Designing a nanobody against glutamine amidotransferase-like class 1 domain-containing protein 1

The starting design is a 125-residue nanobody set against this Eucarida protein, or possibly one domain of it. Structures and outcomes alike are computational, with every effect on binding taken from a computed interface score rather than an experiment.

Target: MAKQSCLIVLSASSLGVSAPSFLQCYKLTQSAFNIEIATPEAAAAVFIDKDDQSTRWLNDIAAKKLLEPHSLSDIQGSQYSCVVIPHSPGASEDLATCEALGNILSQCLAEKKPVCAIGLGVCALLSAVKGNPQQWVFRDIALTGSSLAEVTATSYFASLPLIPGDAILDRAGIFSTGAPTSIHIVVNAGVVTGQNPQSTLSAVQNMILLANQRQSKSK

Starting design: QVQLVESGGGSVQAGGSLRLSCAASGSISKLYGMGWFRQAPGKEREGVAALIVKIGLTYYANSVKGRFTVSLDNAKNTVYLQMNSLKPEDTALYYCAAASKPIRYRILPEDFNYWGQGTQVTVSA

Predicted starting complex, target first:
Amino acid sequence: MAKQSCLIVLSASSLGVSAPSFLQCYKLTQSAFNIEIATPEAAAAVFIDKDDQSTRWLNDIAAKKLLEPHSLSDIQGSQYSCVVIPHSPGASEDLATCEALGNILSQCLAEKKPVCAIGLGVCALLSAVKGNPQQWVFRDIALTGSSLAEVTATSYFASLPLIPGDAILDRAGIFSTGAPTSIHIVVNAGVVTGQNPQSTLSAVQNMILLANQRQSKSK
Amino acid sequence: QVQLVESGGGSVQAGGSLRLSCAASGSISKLYGMGWFRQAPGKEREGVAALIVKIGLTYYANSVKGRFTVSLDNAKNTVYLQMNSLKPEDTALYYCAAASKPIRYRILPEDFNYWGQGTQVTVSA
């Protein structure tokens, strides 16, 4: 049987995408899914926190033409079994207000397809307002993401347009975190969120389990 | 090309309430944020409250949190500032502002590129 597709959504903001988190999201999902990458307007992602491993890996997949993104405005959520948003400070800027992404996420939630977001990638969920901010689709769903303590320790804190916990609670969401750098995930209503890059493995594995369970029930 | 017109200023006694309005017109379809600033005599202009238009997310200065509420009426392209439990230190000229580029959570005047004329709020002891 043909593999189902997983959409990995990346910020194109200069605030960047965590290279290690993206690498983990890609490698964990590629064995179970055909991977497609998208950004706002197909703009190239800016990668941060690169180490030797992620730098070599990014160069390798770029040489294989596997890093070229689709435009989110050209995407139909019905084409994918799940959506993954790696840890990305940039998500707080361009993904949080991206109407095309909001439509994709709203469709995925309505179809009970898993959505996974890591760290500041959780800010992307704010986009899903269906053209009406009072109708945020994740409003009663328990979530995690970057803690205030983790965000204030970064070099980009002063540049962020929003703080995840405050924004989620303002929208009637439920937000929790563990200690800084501790592994912490929340699974609620088909949404899997991880607090930080260290939580990426656990969060993505849980998302894959949900996607497999959904596939079994559709039979 | 955005015009902003404030109204609703006035004088009240401490503990009172006022609601400011800011009507936006012109090329408003691409606005990222709208907000309110204030300037007391001899002081710098400071951020009071702001919102991200497309998603309705709101921000507040610590000094007004819990007392002031910013909101947007999309049908009228009007942002409001509801000011409750007013104190004499809230006395200032209040400005509506709008941004066509992303704003930071720390409501900074340099992030806003359109400004209203201001409306006076005076709170007496």
């Amino acid at each position: 049987m043909a593999k189902q597709s997983c959409l990995i959504v990346l910020s194109a903001s200069s605030l960047g995408v965590s290279a290690p988190s993206f690498l983990q999201c890609y490698k964990l999902t590629q064995s179970a899914f055909n991977i497609e990458i998208a950004t706002p307007e197909a703009a190239a992602a800016v990668f941060i926190d690169k180490d030797d491993q992620s730098t070599r890996w990014l160069n390798d997949i770029a040489a294989k033409k596997l890093l070229e993104p689709h435009s989110l405005s050209d995407i139909q959520g019905s084409q994918y079994s799940c959506v993954v948003i790696p840890h990305s400070p940039g998500a707080s800027e361009d993904l949080a207000t991206c109407e095309a992404l909001g439509n994709i996420l709203s469709q995925c939630l309505a179809e009970k397809k898993p959505v996974c977001a890591i760290g500041l990638g959780v800010c992307a969920l704010l986009s899903a307002v269906k053209g009406n901010p009072q109708q945020w689709v994740f409003r009663d769903i328990a979530l995690t993401g970057s803690s205030l303590a983790e965000v204030t320790a970064t070099s980009y804190f002063a540049s962020l347009p929003l703080i995840p916990g405050d924004a989620i609670l303002d929208r009637a969401g439920i937000f929790s975190t563990g200690a800084p750098t501790s592994i912490h995930i929340v699974v609620n209503a088909g949404v899997v969120t991880g607090q930080n890059p260290q939580s990426t493995l656990s969060a993505v594995q849980n998302m894959i389990l949900l996607a497999n369970q959904r596939q079994s029930k559709s039979k | 090309q955005v015009q902003l017109v404030e109204s609703g200023g006035g004088s009240v006694q401490a503990g009172g309430s006022l609601r400011l309005s800011c009507a936006a017109s012109g090329s408003i379809s691409k606005l990222y944020g709208m907000g309110w600033f204030r300037q007391a005599p001899g002081k710098e202009r400071e951020g009071v409250a702001a919102l991200i238009v497309k998603i309705g997310l709101t921000y507040y200065a610590n000094s007004v949190k819990g007392r002031f509420t910013v909101s947007l009426d999309n049908a009228k392209n009007t942002v409001y500032l509801q000011m409750n439990s007013l104190k004499p230190e809230d006395t200032a000229l209040y400005y509506c502002a709008a941004a066509s580029k992303p704003i930071r959570y720390r409501i900074l005047p340099e992030d806003f590129n359109y400004w209203g004329q201001g409306t006076q709020v005076t709170v007496s002891a």

Numbering is sequential along each chain, with no antibody scheme. In CDR1, Y32 rests on the target's T97. In CDR2, I55 nestles against target T97, L126 and V129 and hydrogen-bonds through its backbone to R171. Binder L57 lies on L162, A167 and D170, while Y59 touches L162 and hydrogen-bonds to the P161 backbone. In CDR3, P102 meets target E93 and R104 meets S159. Binder Y105 leans on F157 and I163 and pairs backbones with L160.

All mutations are in the binder. Each step is compared with the working design, the best so far, which begins as the starting design.

Step 1. K54A, L57T and R104I together score far below the working design. No reliable pose emerges. Previously K54 grazed target T97 and V129, L57 covered the patch around A167, and R104 lay on S159. Trading leucine for a small polar residue may weaken that patch, but the three effects cannot be separated.

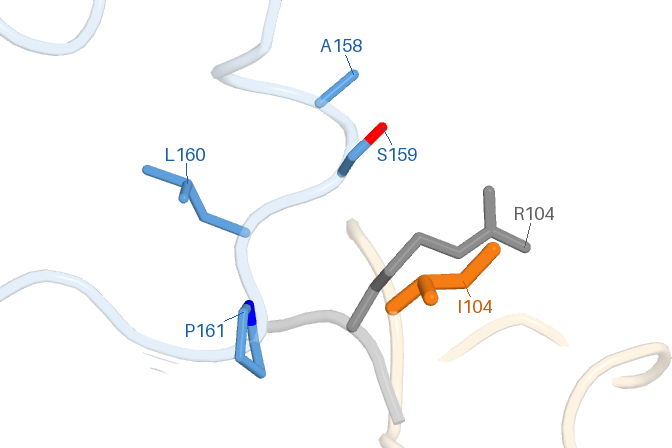
R104I overlaid on the earlier pose near target S159 and L160, with the old side chain gray, the new one orange and target residues blue. These views use one predicted model apiece and draw its polar contacts as dashes; the text goes by what most predictions agree on, which may be fewer bonds.

Step 2. I55Y is predicted to impair binding severely. The model cannot place the binder with confidence. Isoleucine fitted against target T97, L126 and V129, and a long, rigid tyrosine is probably too large for that space.

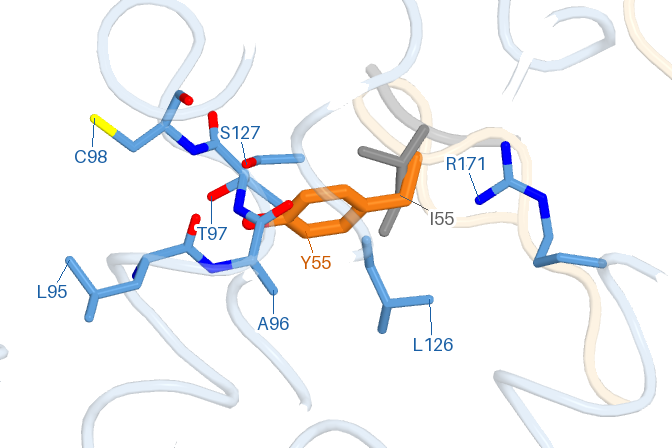
I55Y overlaid on the earlier pose, among target T97, L126 and R171.

Step 3. V53A, P102K and R104Y give a variant far inferior by the score, with an uncertain pose. V53 had no consistent target contact, while P102 met target E93 and R104 met S159. Lysine might seem to suit the acidic E93, but removing proline can also loosen a loop. No single cause can be assigned.

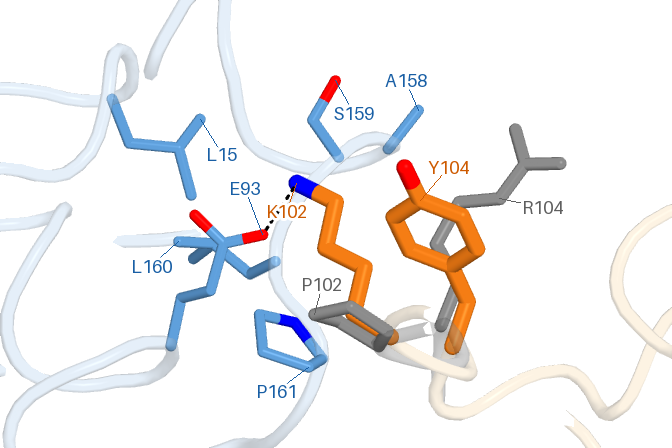
R104Y and P102K beside target E93 and S159.

Step 4. K54R is predicted to improve binding and enters the working design. Where lysine only brushed target T97 and V129, arginine hydrogen-bonds to the backbones of T97 and S127 and lies against T97 and E99. Its own backbone bonds to Q134, and binder T58 gains a backbone hydrogen bond to D170. Since the charge is unchanged, the likely advantage is the guanidinium group, which can bridge separate carbonyl oxygens.

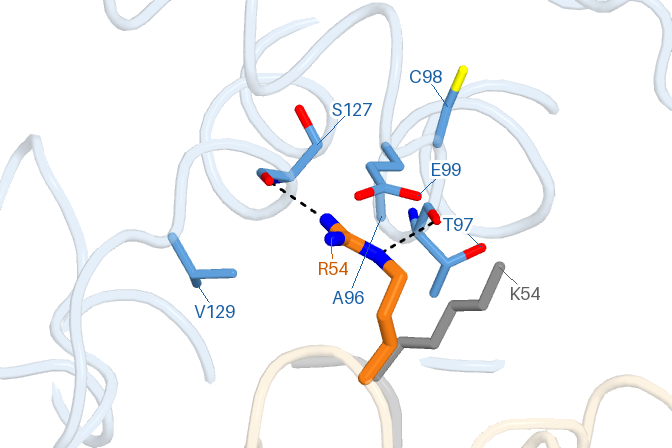
K54R with target T97, E99 and S127.

Step 5. T58H scores above the working design and is kept. Threonine already hydrogen-bonded to target D170 through both backbone and side chain. Histidine preserves this arrangement and also lays its ring against D170, so the gain plausibly comes from extra contact at no cost in hydrogen bonding.

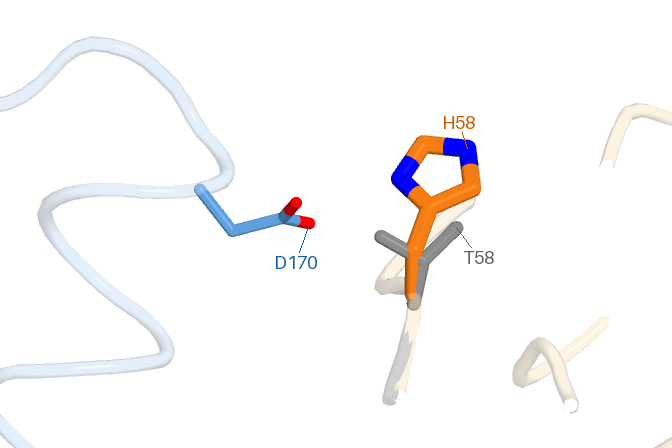
T58H next to target D170.

Step 6. R54K, G56R and H58K are together predicted to impair binding greatly. No dependable pose remains. The variant gives up the arginine that bridged target T97 and S127 and the histidine on D170. It also puts a large cation where glycine skimmed Q134, D170 and R171. Crowding or repulsion by R171 is possible, though untested alone.

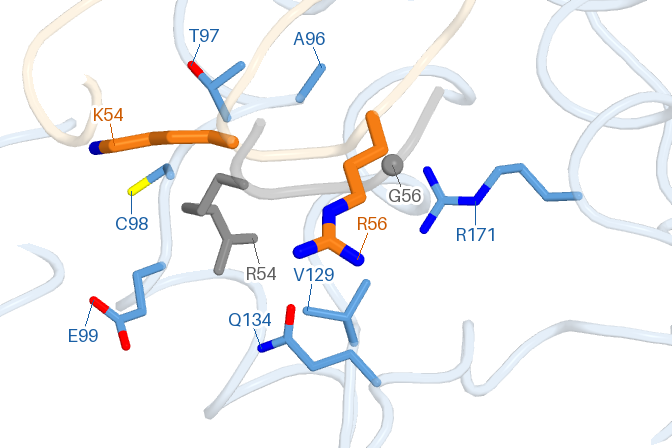
R54K and G56R near target T97, Q134 and R171.

Step 7. With R54S, Y59F and I103S, the variant scores far below the working design, and its placement is unresolved. Serine is too short to copy the R54 bridge, and phenylalanine lacks the hydroxyl that bonded to the target's P161 backbone. I103 made only glancing contact with P161. These losses are confounded.

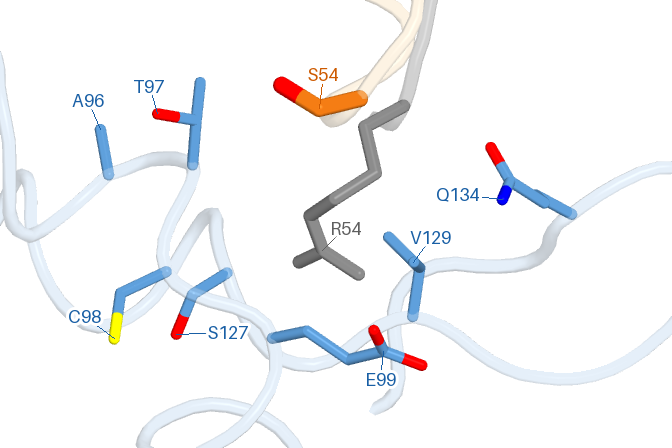
R54S overlaid on the earlier pose, near target T97, S127 and Q134.

Step 8. L57K is far inferior by the score and yields no trustworthy pose. Leucine lay against target L162, A167, D170 and R171. Although D170 offers an opposite charge, lysine would bring its amine near nonpolar side chains and the positive R171, which probably makes it a poor fit.

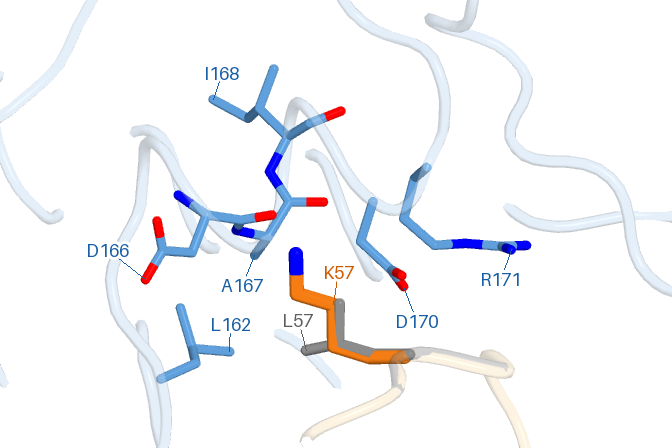
L57K overlaid on the earlier pose, among target L162, A167, D170 and R171.

Step 9. I55D is predicted to impair binding heavily. The binder adopts a different pose, in which aspartate contacts target F47 and hydrogen-bonds with F47 and K50. These new bonds accompany the loss of its place on T97, L126 and V129, where burying a carboxylate would presumably be costly.

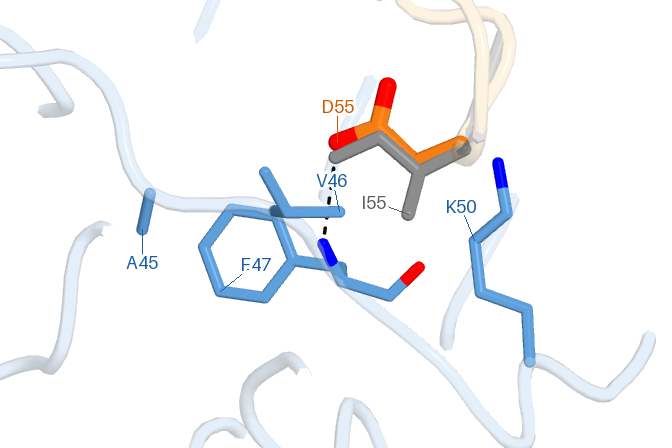
I55D, with the old binder overlaid on the new pose, near target F47 and K50.

Step 10. The combination G33A, Y59N and Y105F is superior by the score, and all three are carried forward. Position 33 has no stable target contact before or after. N59 gives up the bond to the P161 backbone, so that bond is dispensable here. Y105 had been touching target I163 and hydrogen-bonding to D166. F105 loses the D166 bond but lies against F157, L160 and I163, keeping the backbone pairing with L160 and P161. A nonpolar ring may suit this hydrophobic patch better, although no variant isolates it.

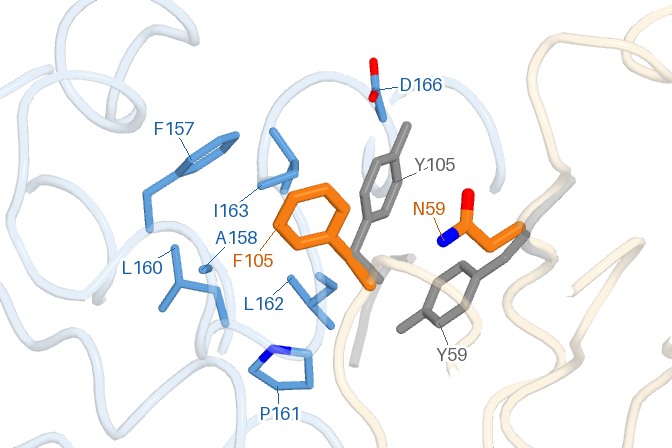
Y105F and Y59N with target F157, L160, P161, I163 and D166.

Step 11. I55V scores below the working design. Valine retains target T97 and the backbone bond to R171 but no longer reaches L126 or V129. Binder F105 also loses its backbone bond with P161. Isoleucine's extra carbon appears to be needed to fill the site.

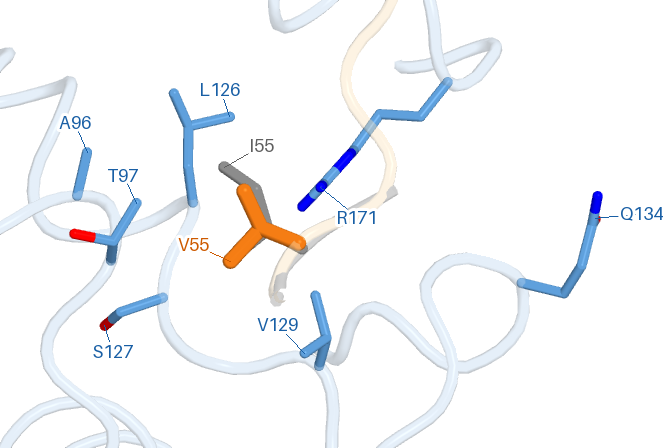
I55V among target T97, L126, V129 and R171.

Step 12. L57V leaves predicted binding about the same, and the working design keeps leucine. Valine still touches target A167 and R171 while dropping L162 and D170. Compared with lysine in step 8, this suggests that nonpolar character matters more here than reach.

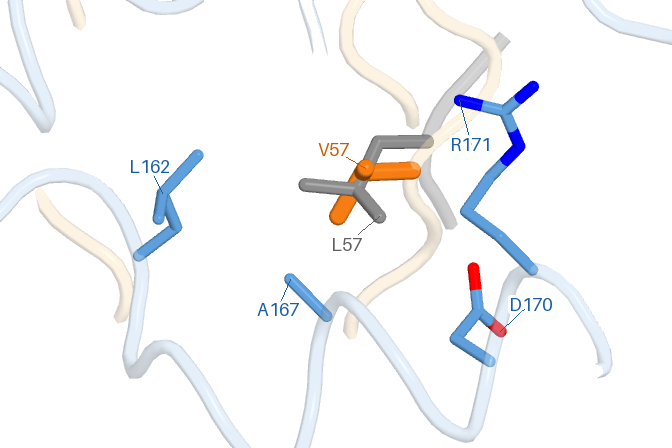
L57V beside target L162, A167, D170 and R171.

Step 13. I103L scores far below the working design. Either residue only grazes target P161, so direct contacts do not explain the drop. Elsewhere, binder L57 loses contact with R171, and F105 loses its side-chain contact with L160 and its backbone bond with P161. The branching of isoleucine may help hold CDR3 in shape.

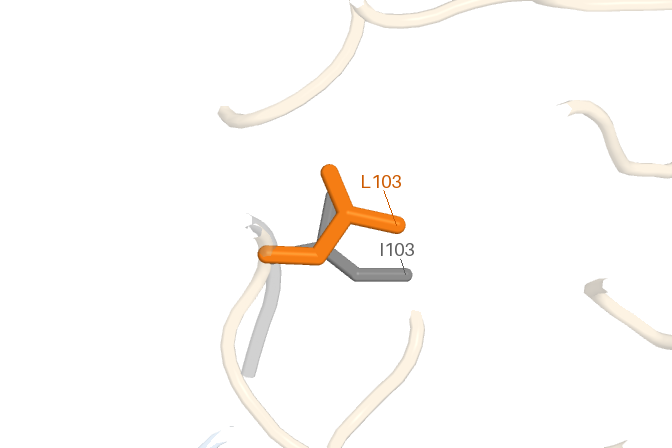
I103L, with no target residue close enough to be drawn.

Step 14. I55T is predicted to impair binding sharply, and the model settles on no convincing pose. Threonine is shorter than isoleucine and brings a hydroxyl toward target T97, L126 and V129. It fares worse than the similarly shaped valine, suggesting a penalty for polarity on top of lost volume.

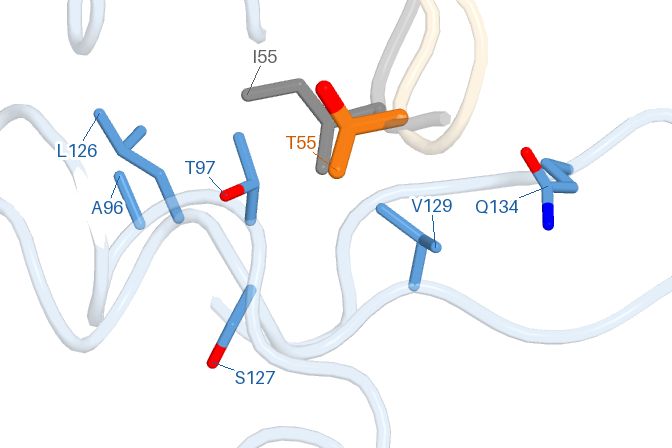
I55T near target T97, L126 and V129.

The best design is the one from step 10, carrying G33A, K54R, T58H, Y59N and Y105F. It scores far above the start, and its interface is predicted with confidence.

Final design: QVQLVESGGGSVQAGGSLRLSCAASGSISKLYAMGWFRQAPGKEREGVAALIVRIGLHNYANSVKGRFTVSLDNAKNTVYLQMNSLKPEDTALYYCAAASKPIRFRILPEDFNYWGQGTQVTVSA

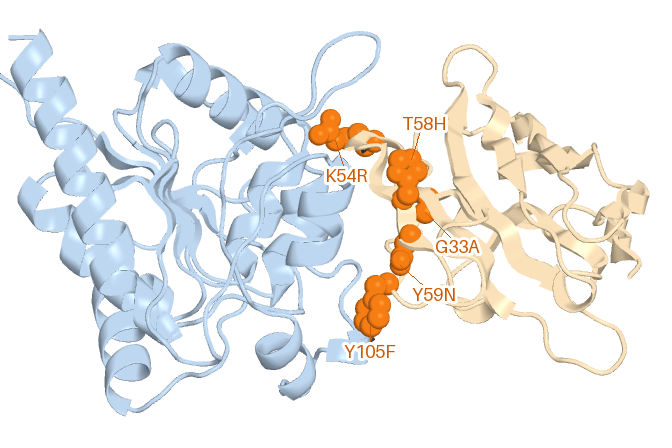
The whole final complex, with the target pale blue, the binder pale orange and side chains that differ from the start as orange spheres.

For this target, the predictions favor an interface carried by CDR2 and CDR3. Binder position 55 prefers isoleucine against target T97, L126 and V129, since the larger, smaller, polar and charged replacements all score lower. Position 54 favors arginine, reaching the T97 and S127 backbones. Position 57 accepts leucine or valine over A167 and R171, and position 58 favors histidine on D170. At 105, the best design sets phenylalanine against F157, L160 and I163, with its backbone paired to the target's loop.

The predictions argue against lysine at 57 and against leucine at 103, despite how little that position touches the target. G56, P102 and R104 change only within poorly scoring combinations, so keeping them is prudent, though their individual importance is unknown.